Substitutions in a minibinder against a bacterial DUF7660 protein

The target is a bacterial DUF7660 domain-containing protein, and the sequence used here may be just one domain of it.

Target sequence: MSNQLISKLENVKTRADLSEFVSALLNDLEGNNAEWENASLSDFLEAMSSWIEDMDGYYKNQGKPFSEDQPWKLFADILYASKIYE

The site is mostly helical and distinctly acidic. Its helical part comprises Glu46, Ser50, Glu53, Asp54, Asp56, Gly57, Tyr58, Lys60 and Asn61, while loops supply Glu37, Tyr85 and Glu86. The binder is a 75-residue minibinder that meets this surface with two helices.

Starting binder: MTEKERLYLKIQRLLPQIAKWKRLVKEAFSVVKELAAAGASPEAIDDADDNWQANARIHRRKQFVYQRALRKYLS

This is the structural model for those sequences.
Amino acid sequence: MSNQLISKLENVKTRADLSEFVSALLNDLEGNNAEWENASLSDFLEAMSSWIEDMDGYYKNQGKPFSEDQPWKLFADILYASKIYE
Amino acid sequence: MTEKERLYLKIQRLLPQIAKWKRLVKEAFSVVKELAAAGASPEAIDDADDNWQANARIHRRKQFVYQRALRKYLS
């Protein structure tokens, strides 16, 4: 798992940060493909849909607040989860 | 890596996740029972029930994903 990708994810706050994160995610897909559980578009979108449905349960069990006040971070979290959620 | 090897590793990753979410379902249900026995507010009981149902949904999804991966692995 790329420490650089996770570090960028943790620091997403602004629209520009999200853009940089998505670029990093693309580079990760191309350079670290074997780590992707959901590398095809269809698998990625299916995982995204599943995560959006499940994520409140994950947040509650981790004691993390769920907030819509940080939409750029929320979207980045969803994108990252879509790479690996199974 | 072959598709069969990939499926094997996926199955191995899913087993501990299934066990984790089974435990989390049981724990969430215990909270519902404890709140009901203590006469907690309807709002508190509903919130605990929502958490129990969310955990149960995740556990069922993991079981489904595991069974699908196992079927592909054995085919």

All structures and effects described here are computed predictions, and no binding was measured. Each mutant is built on and compared with the working design, the best one so far. Substitutions are always in the binder.

1. Trp21→Tyr + Asn55→Ala changes a residue on each helix. Trp21 lies against the target's Tyr58 and Asn61 and hydrogen-bonds to Tyr58, while Asn55 hydrogen-bonds to Asn61. The mutant is expected to be a much weaker binder and is dropped. It cannot be placed reliably on the target. Both substitutions may loosen the hold around Asn61, but this mutant cannot separate their effects.

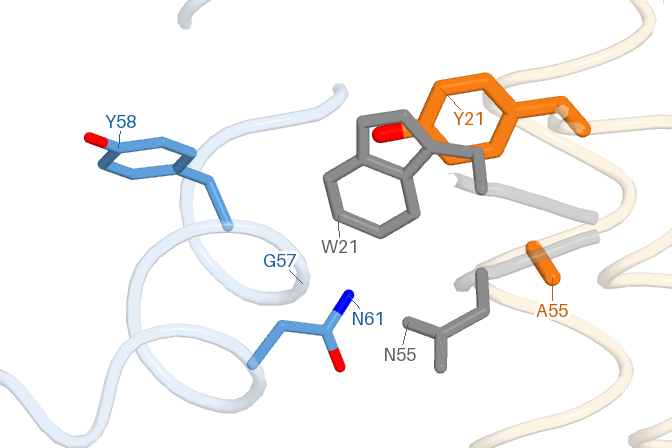
Trp21→Tyr + Asn55→Ala, with old side chains in gray, new ones in orange and the target's Gly57, Tyr58 and Asn61 in blue. Only one of the repeated predictions is pictured each time, with dashes for its possible hydrogen bonds; the text follows the consensus of the predictions, so the two can differ.

2. Lys10→Asn replaces a first-helix lysine that rests on the target's Glu86. This is expected to hurt, so the lysine stays. Asn10 hydrogen-bonds to Glu86, and binder Arg57 gains a salt bridge to target Glu53, but other contacts go, including Trp21's hydrogen bond to target Tyr58. A short, neutral side chain probably suits this acidic corner less well than a long, positive one.

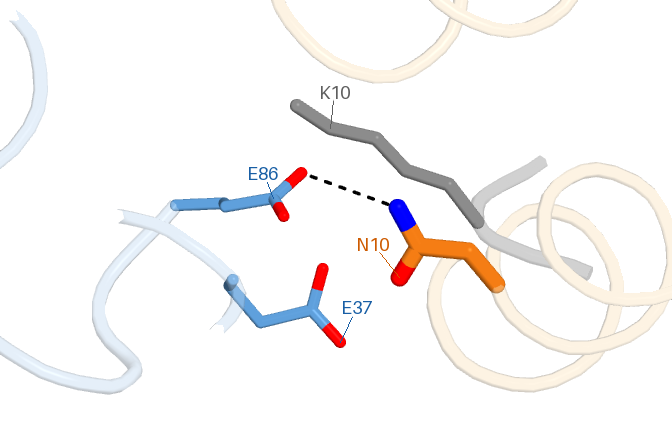
Lys10→Asn beside the target's Glu37 and Glu86.

3. Thr2→Ser + Gln12→Lys alters the N-terminal loop and the first helix, at positions with no consistent target contact. The result is expected to be a stronger binder and becomes the working design. Neither new residue settles on the target, but binder Arg57 now hydrogen-bonds to the backbone of target Glu53 and forms salt bridges with Asp54 and Asp56. Extra positive charge may favor an acidic partner, though neither substitution can be credited alone.

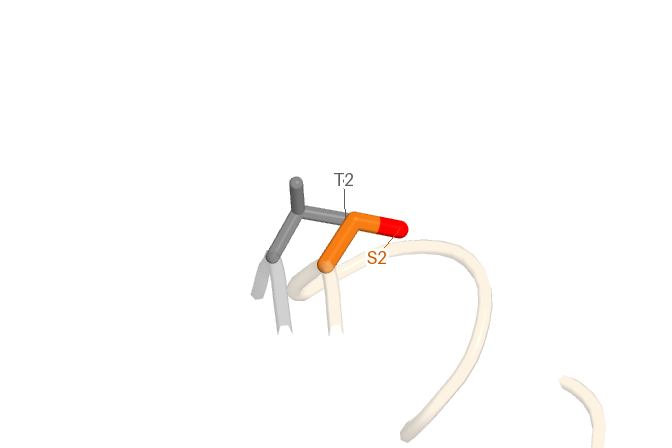
Thr2→Ser, with no target residue near enough to draw.

4. Trp21→Val puts a small, branched side chain in place of the ring system lying against the target's Tyr58 and Asn61. It is expected to hurt badly and is discarded. Val21 makes no lasting contact, binder Lys10 lets go of target Glu37, its partner in the working design, and binder Lys62 loses its hydrogen bond to Tyr58. The tryptophan's bulk seems to help seat the wider interface.

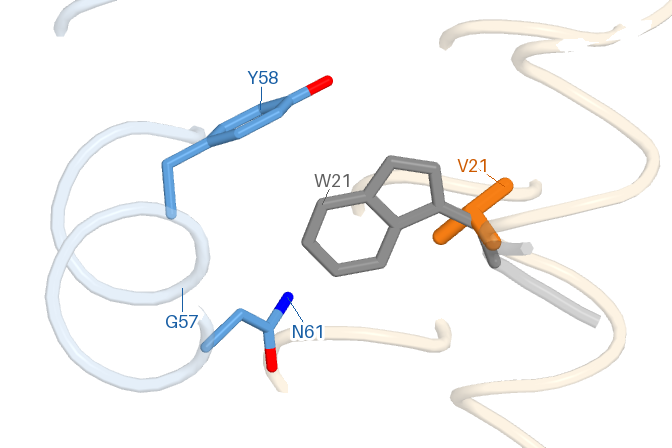
Trp21→Val with the target's Gly57, Tyr58 and Asn61.

5. Trp21→Tyr, now on its own, offers a different aromatic ring to the target's Tyr58 and Asn61. A weaker binder is expected, and tryptophan is retained. Tyr21 touches Tyr58 but not Asn61, and binder Leu24 also loses Asn61. The penalty is smaller than with valine, suggesting that a single ring supplies part of the surface needed. It is also smaller than in the first mutant, which hints that Asn55→Ala contributed there, although the backgrounds differ.

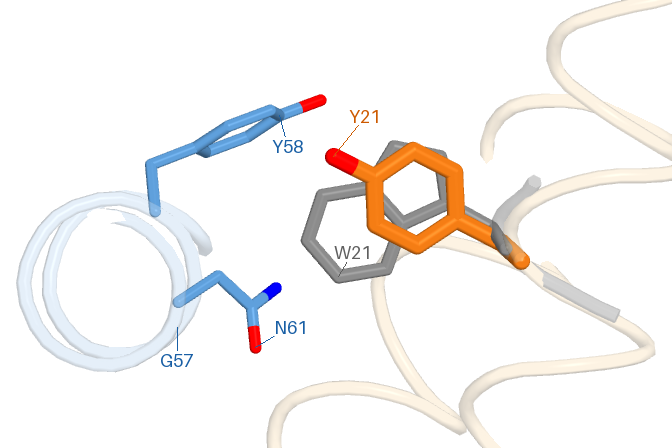
Trp21→Tyr facing the target's Gly57, Tyr58 and Asn61.

6. Leu24→Thr changes a first-helix residue that leans on the target's Asn61. This mutant is expected to be a far weaker binder and is set aside. Thr24 has no steady partner, Trp21 comes away from target Asn61, and Lys10 from target Glu37, while new contacts appear at the target's Tyr85 and Glu86. Threonine is shorter and less comfortable in a helix, so it may shift how the binder sits.

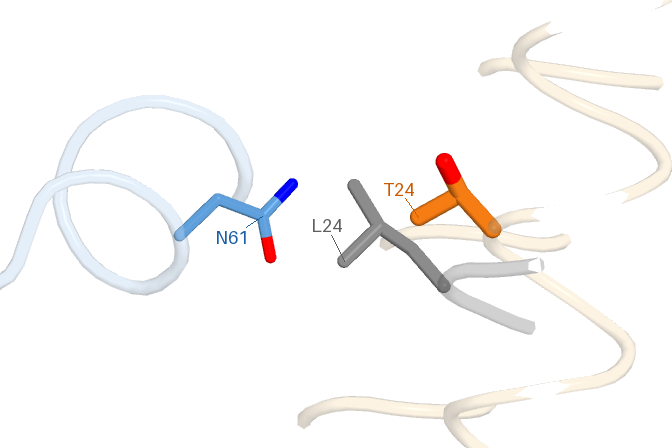
Leu24→Thr next to the target's Asn61.

7. Arg61→Met acts on the second helix, where the arginine lies against the target's Ser50 and Asp54, hydrogen-bonds to Ser50 and forms salt bridges with Glu53 and Asp54. The substitution is expected to hurt greatly, and Arg61 stays. No dependable binding arrangement emerges. Methionine keeps much of the length but lacks the charge and hydrogen-bond donors, which are probably what this cluster of carboxylates requires.

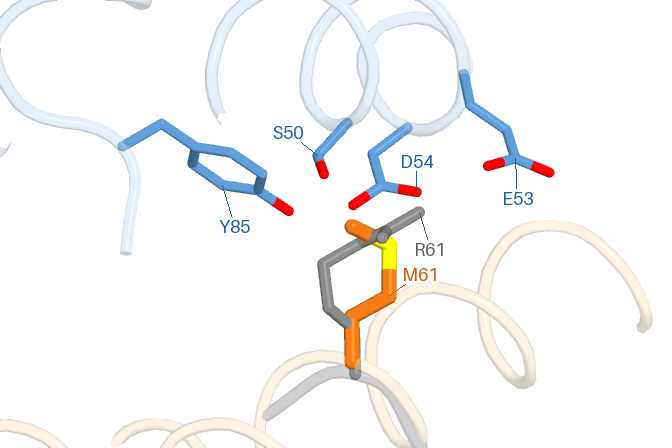
Arg61→Met laid onto the earlier design's pose, with the target's Ser50, Glu53, Asp54 and Tyr85.

8. Ile58→Leu exchanges isomers at a second-helix position that sits on the target's Asp54, Gly57 and Tyr58. The mutant is expected to be a much weaker binder and is not kept. Its placement on the target is uncertain. Because Gly57 has no side chain, the binder can approach the target helix closely here, and the fit may depend on exactly where the side chain branches.

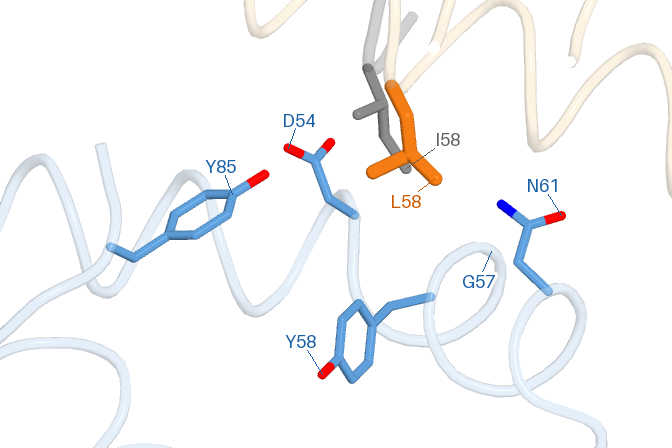
Ile58→Leu among the target's Asp54, Gly57, Tyr58, Asn61 and Tyr85.

9. Pro16→Lys replaces a first-helix residue with no regular target contact. It is expected to help and joins the working design. Lys16 has no steady partner either, but its neighbors Leu14 and Gln17 now reach target Glu86, by packing and by a hydrogen bond respectively, and Lys62 touches target Tyr85. Removing a proline probably makes the helix more regular, and the added positive charge may also contribute.

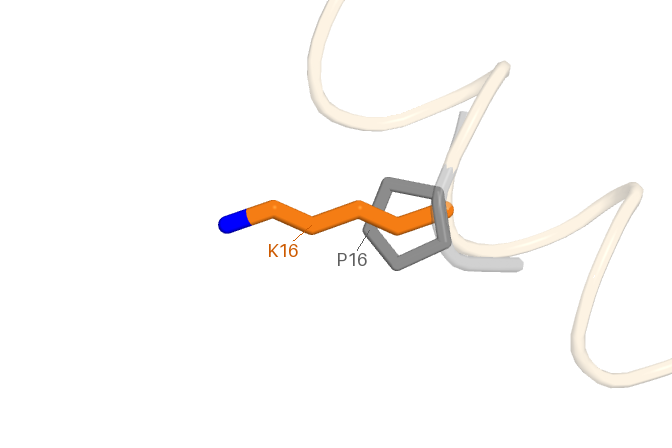
Pro16→Lys, with no target residue within drawing distance.

10. Asn55→Leu swaps the amide that hydrogen-bonds to the target's Asn61 for a hydrophobic group of similar size. The expectation is a weaker binder, so Asn55 remains. Leu55 rests on target Gly57 instead, and that contact apparently does not repay the lost hydrogen bond.

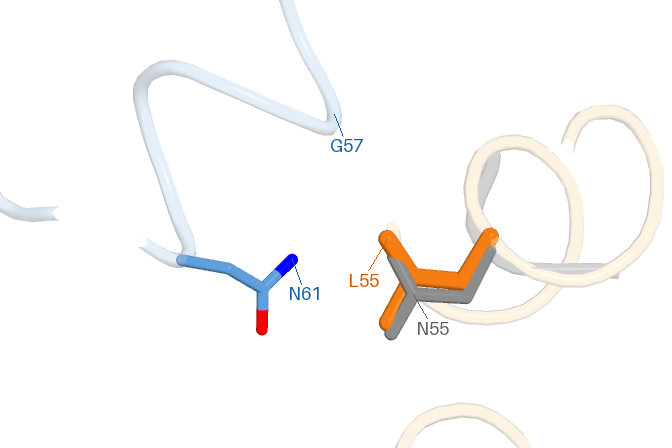
Asn55→Leu near the target's Gly57 and Asn61.

11. Gln17→Trp + Lys62→Trp introduces two large rings near the end of the target chain. Gln17 hydrogen-bonds to target Glu86, while Lys62 touches target Tyr85 and hydrogen-bonds to Tyr58 and the Glu86 backbone. Together they are expected to hurt severely, and neither is kept. The complex is no longer predicted with confidence. Crowding and lost polar contacts are both plausible causes, and either position could be responsible.

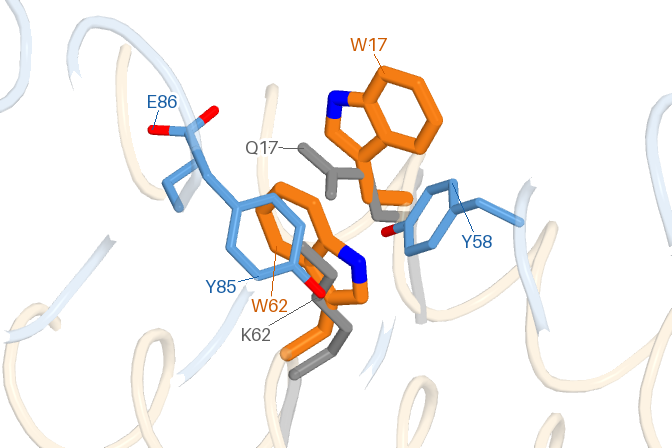
Gln17→Trp + Lys62→Trp superposed on the earlier design's pose, with the target's Tyr58, Tyr85 and Glu86.

12. Lys takes the place of a hydrophobic residue in Ile58→Lys, where the isoleucine covers the target's Asp54, Gly57 and Tyr58. A far weaker binder is expected, and the working design stands. There is no trustworthy complex to inspect. Despite the acidic surroundings, a positive charge does not serve here, and taken with the leucine result this points to a need for isoleucine's shape.

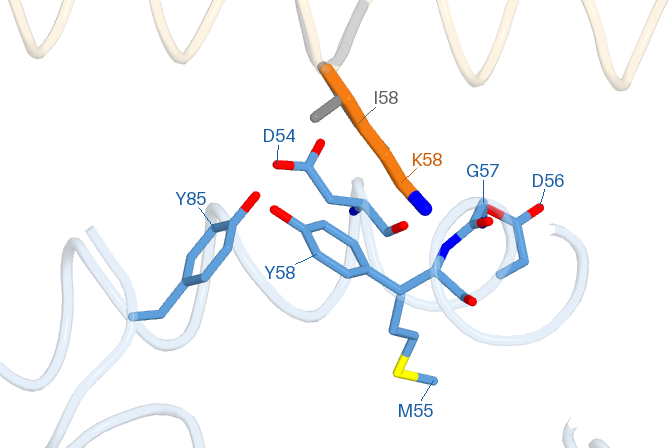
Ile58→Lys laid onto the earlier design's pose, with target residues Asp54 through Tyr58 and Tyr85.

13. Lys10→Leu makes a hydrophobic position of the lysine that lies along the target's Glu37 and forms a salt bridge with it. This is expected to hurt a great deal and is rejected. Leu10 turns to target Glu86, which binder Leu14 no longer touches, and binder Asn51 gains contact with target Lys60. The missing charge pair is the likeliest cost.

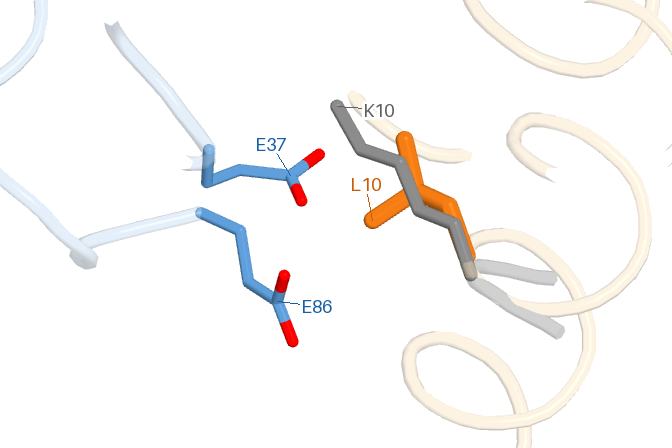
Lys10→Leu with the target's Glu37 and Glu86.

14. Lys10→Glu reverses the charge of the same residue, the partner of target Glu37. The mutant is expected to be a much weaker binder, so Lys10 is kept. It finds no well-defined position on the target, plausibly because Glu37 and Glu86 repel the new carboxylate. Asparagine, leucine and glutamate all remove the positive charge, and all fare worse than lysine.

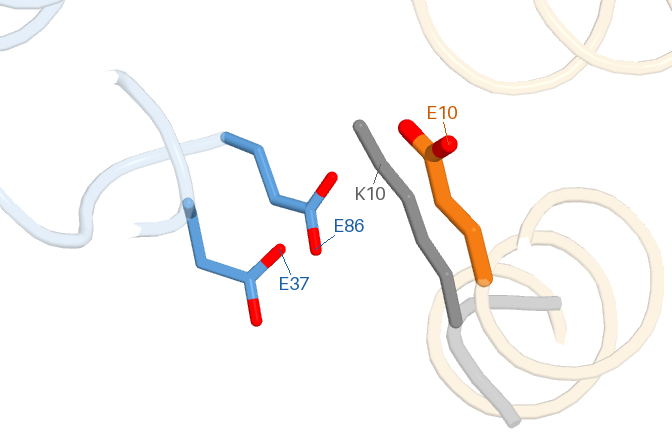
Lys10→Glu alongside the target's Glu37 and Glu86.

15. Asn51→Leu alters a second-helix residue that only grazes the target's Lys60 and Asn61. A stronger binder is expected, and this becomes the working design. Leu51 settles against Lys60, although binder Leu24 loses its contact with Asn61. Leucine probably suits the hydrocarbon stem of the target lysine, and it also favors a helix more than asparagine does.

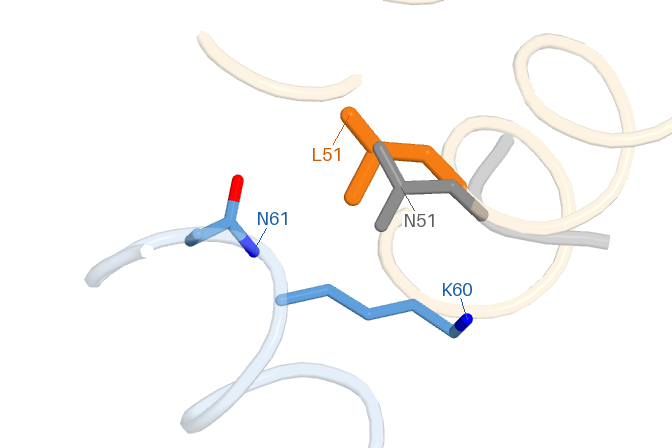
Asn51→Leu beside the target's Lys60 and Asn61.

16. Lys62→Leu replaces a side chain that, in the current working design, hydrogen-bonds to the backbone of target Glu86. It is expected to hurt substantially and is not adopted. Leu62 holds no steady contact. Binder Gln17 loses its hydrogen bond to Glu86, and binder Arg61 gives up its salt bridge to target Glu53 while engaging Tyr85. The lysine's amino group may help organize the polar contacts around the target's C-terminal end.

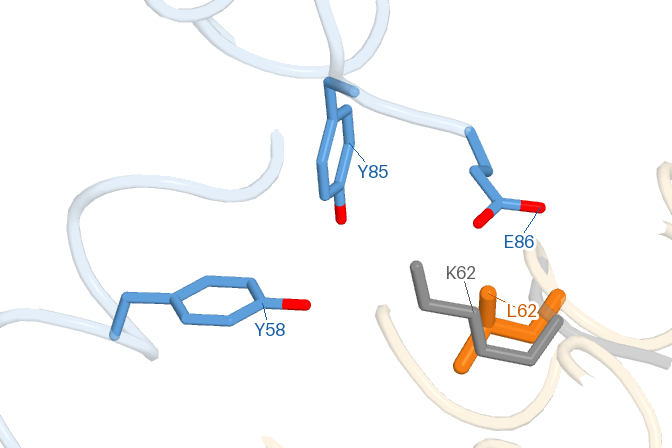
Lys62→Leu near the target's Tyr58, Tyr85 and Glu86.

17. Lys62→Tyr puts a ring and a hydroxyl where the lysine reaches the target's Glu86 backbone. This mutant is expected to be a far weaker binder, and the lysine stays. Tyr62 hydrogen-bonds to target Tyr58 and lies against Tyr85, and binder Arg61 gains contacts with Tyr85 and Glu86. On the first helix, however, Lys10 loses target Glu37 and Leu14 loses target Glu86. The local gains seem to come at the expense of that helix's hold.

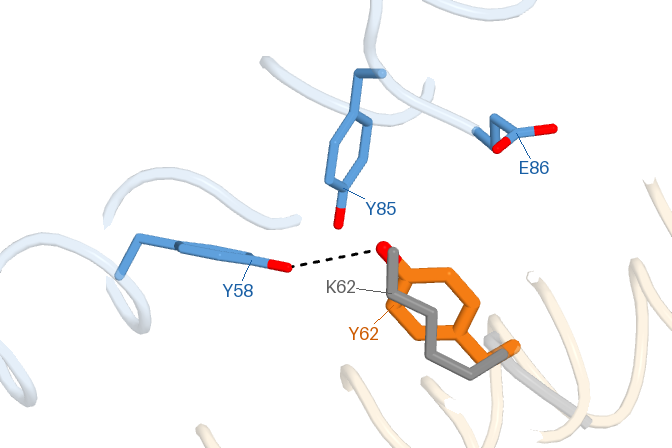
Lys62→Tyr with the target's Tyr58, Tyr85 and Glu86.

The best design overall is mutant 15, carrying Thr2→Ser + Gln12→Lys + Pro16→Lys + Asn51→Leu. It is expected to be a much stronger binder than the starting design, and its interface is predicted with confidence.

Final binder: MSEKERLYLKIKRLLKQIAKWKRLVKEAFSVVKELAAAGASPEAIDDADDLWQANARIHRRKQFVYQRALRKYLS

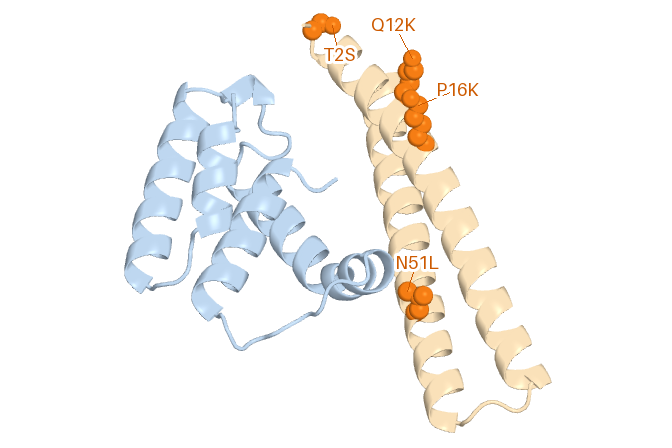
The final complex, with the target in pale blue, the binder in pale orange and side chains that differ from the start as orange spheres.

Against this target, the predictions favor positive and polar side chains arranged around a small, closely fitted hydrophobic patch. On the binder's first helix, Lys10 pairs with target Glu37. On the second, Arg61 engages target Ser50, Glu53 and Asp54, and Lys62 hydrogen-bonds to the Glu86 backbone. The final model also has salt bridges from Arg13 to target Glu37 and Glu86, from Arg57 to Asp56 and from Arg68 to Glu46, with binder Leu14 and Gln17 meeting Glu86, but none of these positions was tested alone.

Around the target's Gly57, Tyr58 and Asn61, the preferred binder residues are a β-branched isoleucine at 58, a broad tryptophan ring at 21 and a hydrogen-bonding asparagine at 55. Leucine is favored at 51, against target Lys60. It is also preferred to threonine at 24, although it makes no steady contact in the final model. Away from the contact face, the predictions favor lysine over the helical proline at 16, and possibly extra positive charge in general. They argue against removing the positive charge at 10, 61 or 62, shrinking Trp21, making 55 hydrophobic, or replacing Ile58, even with leucine.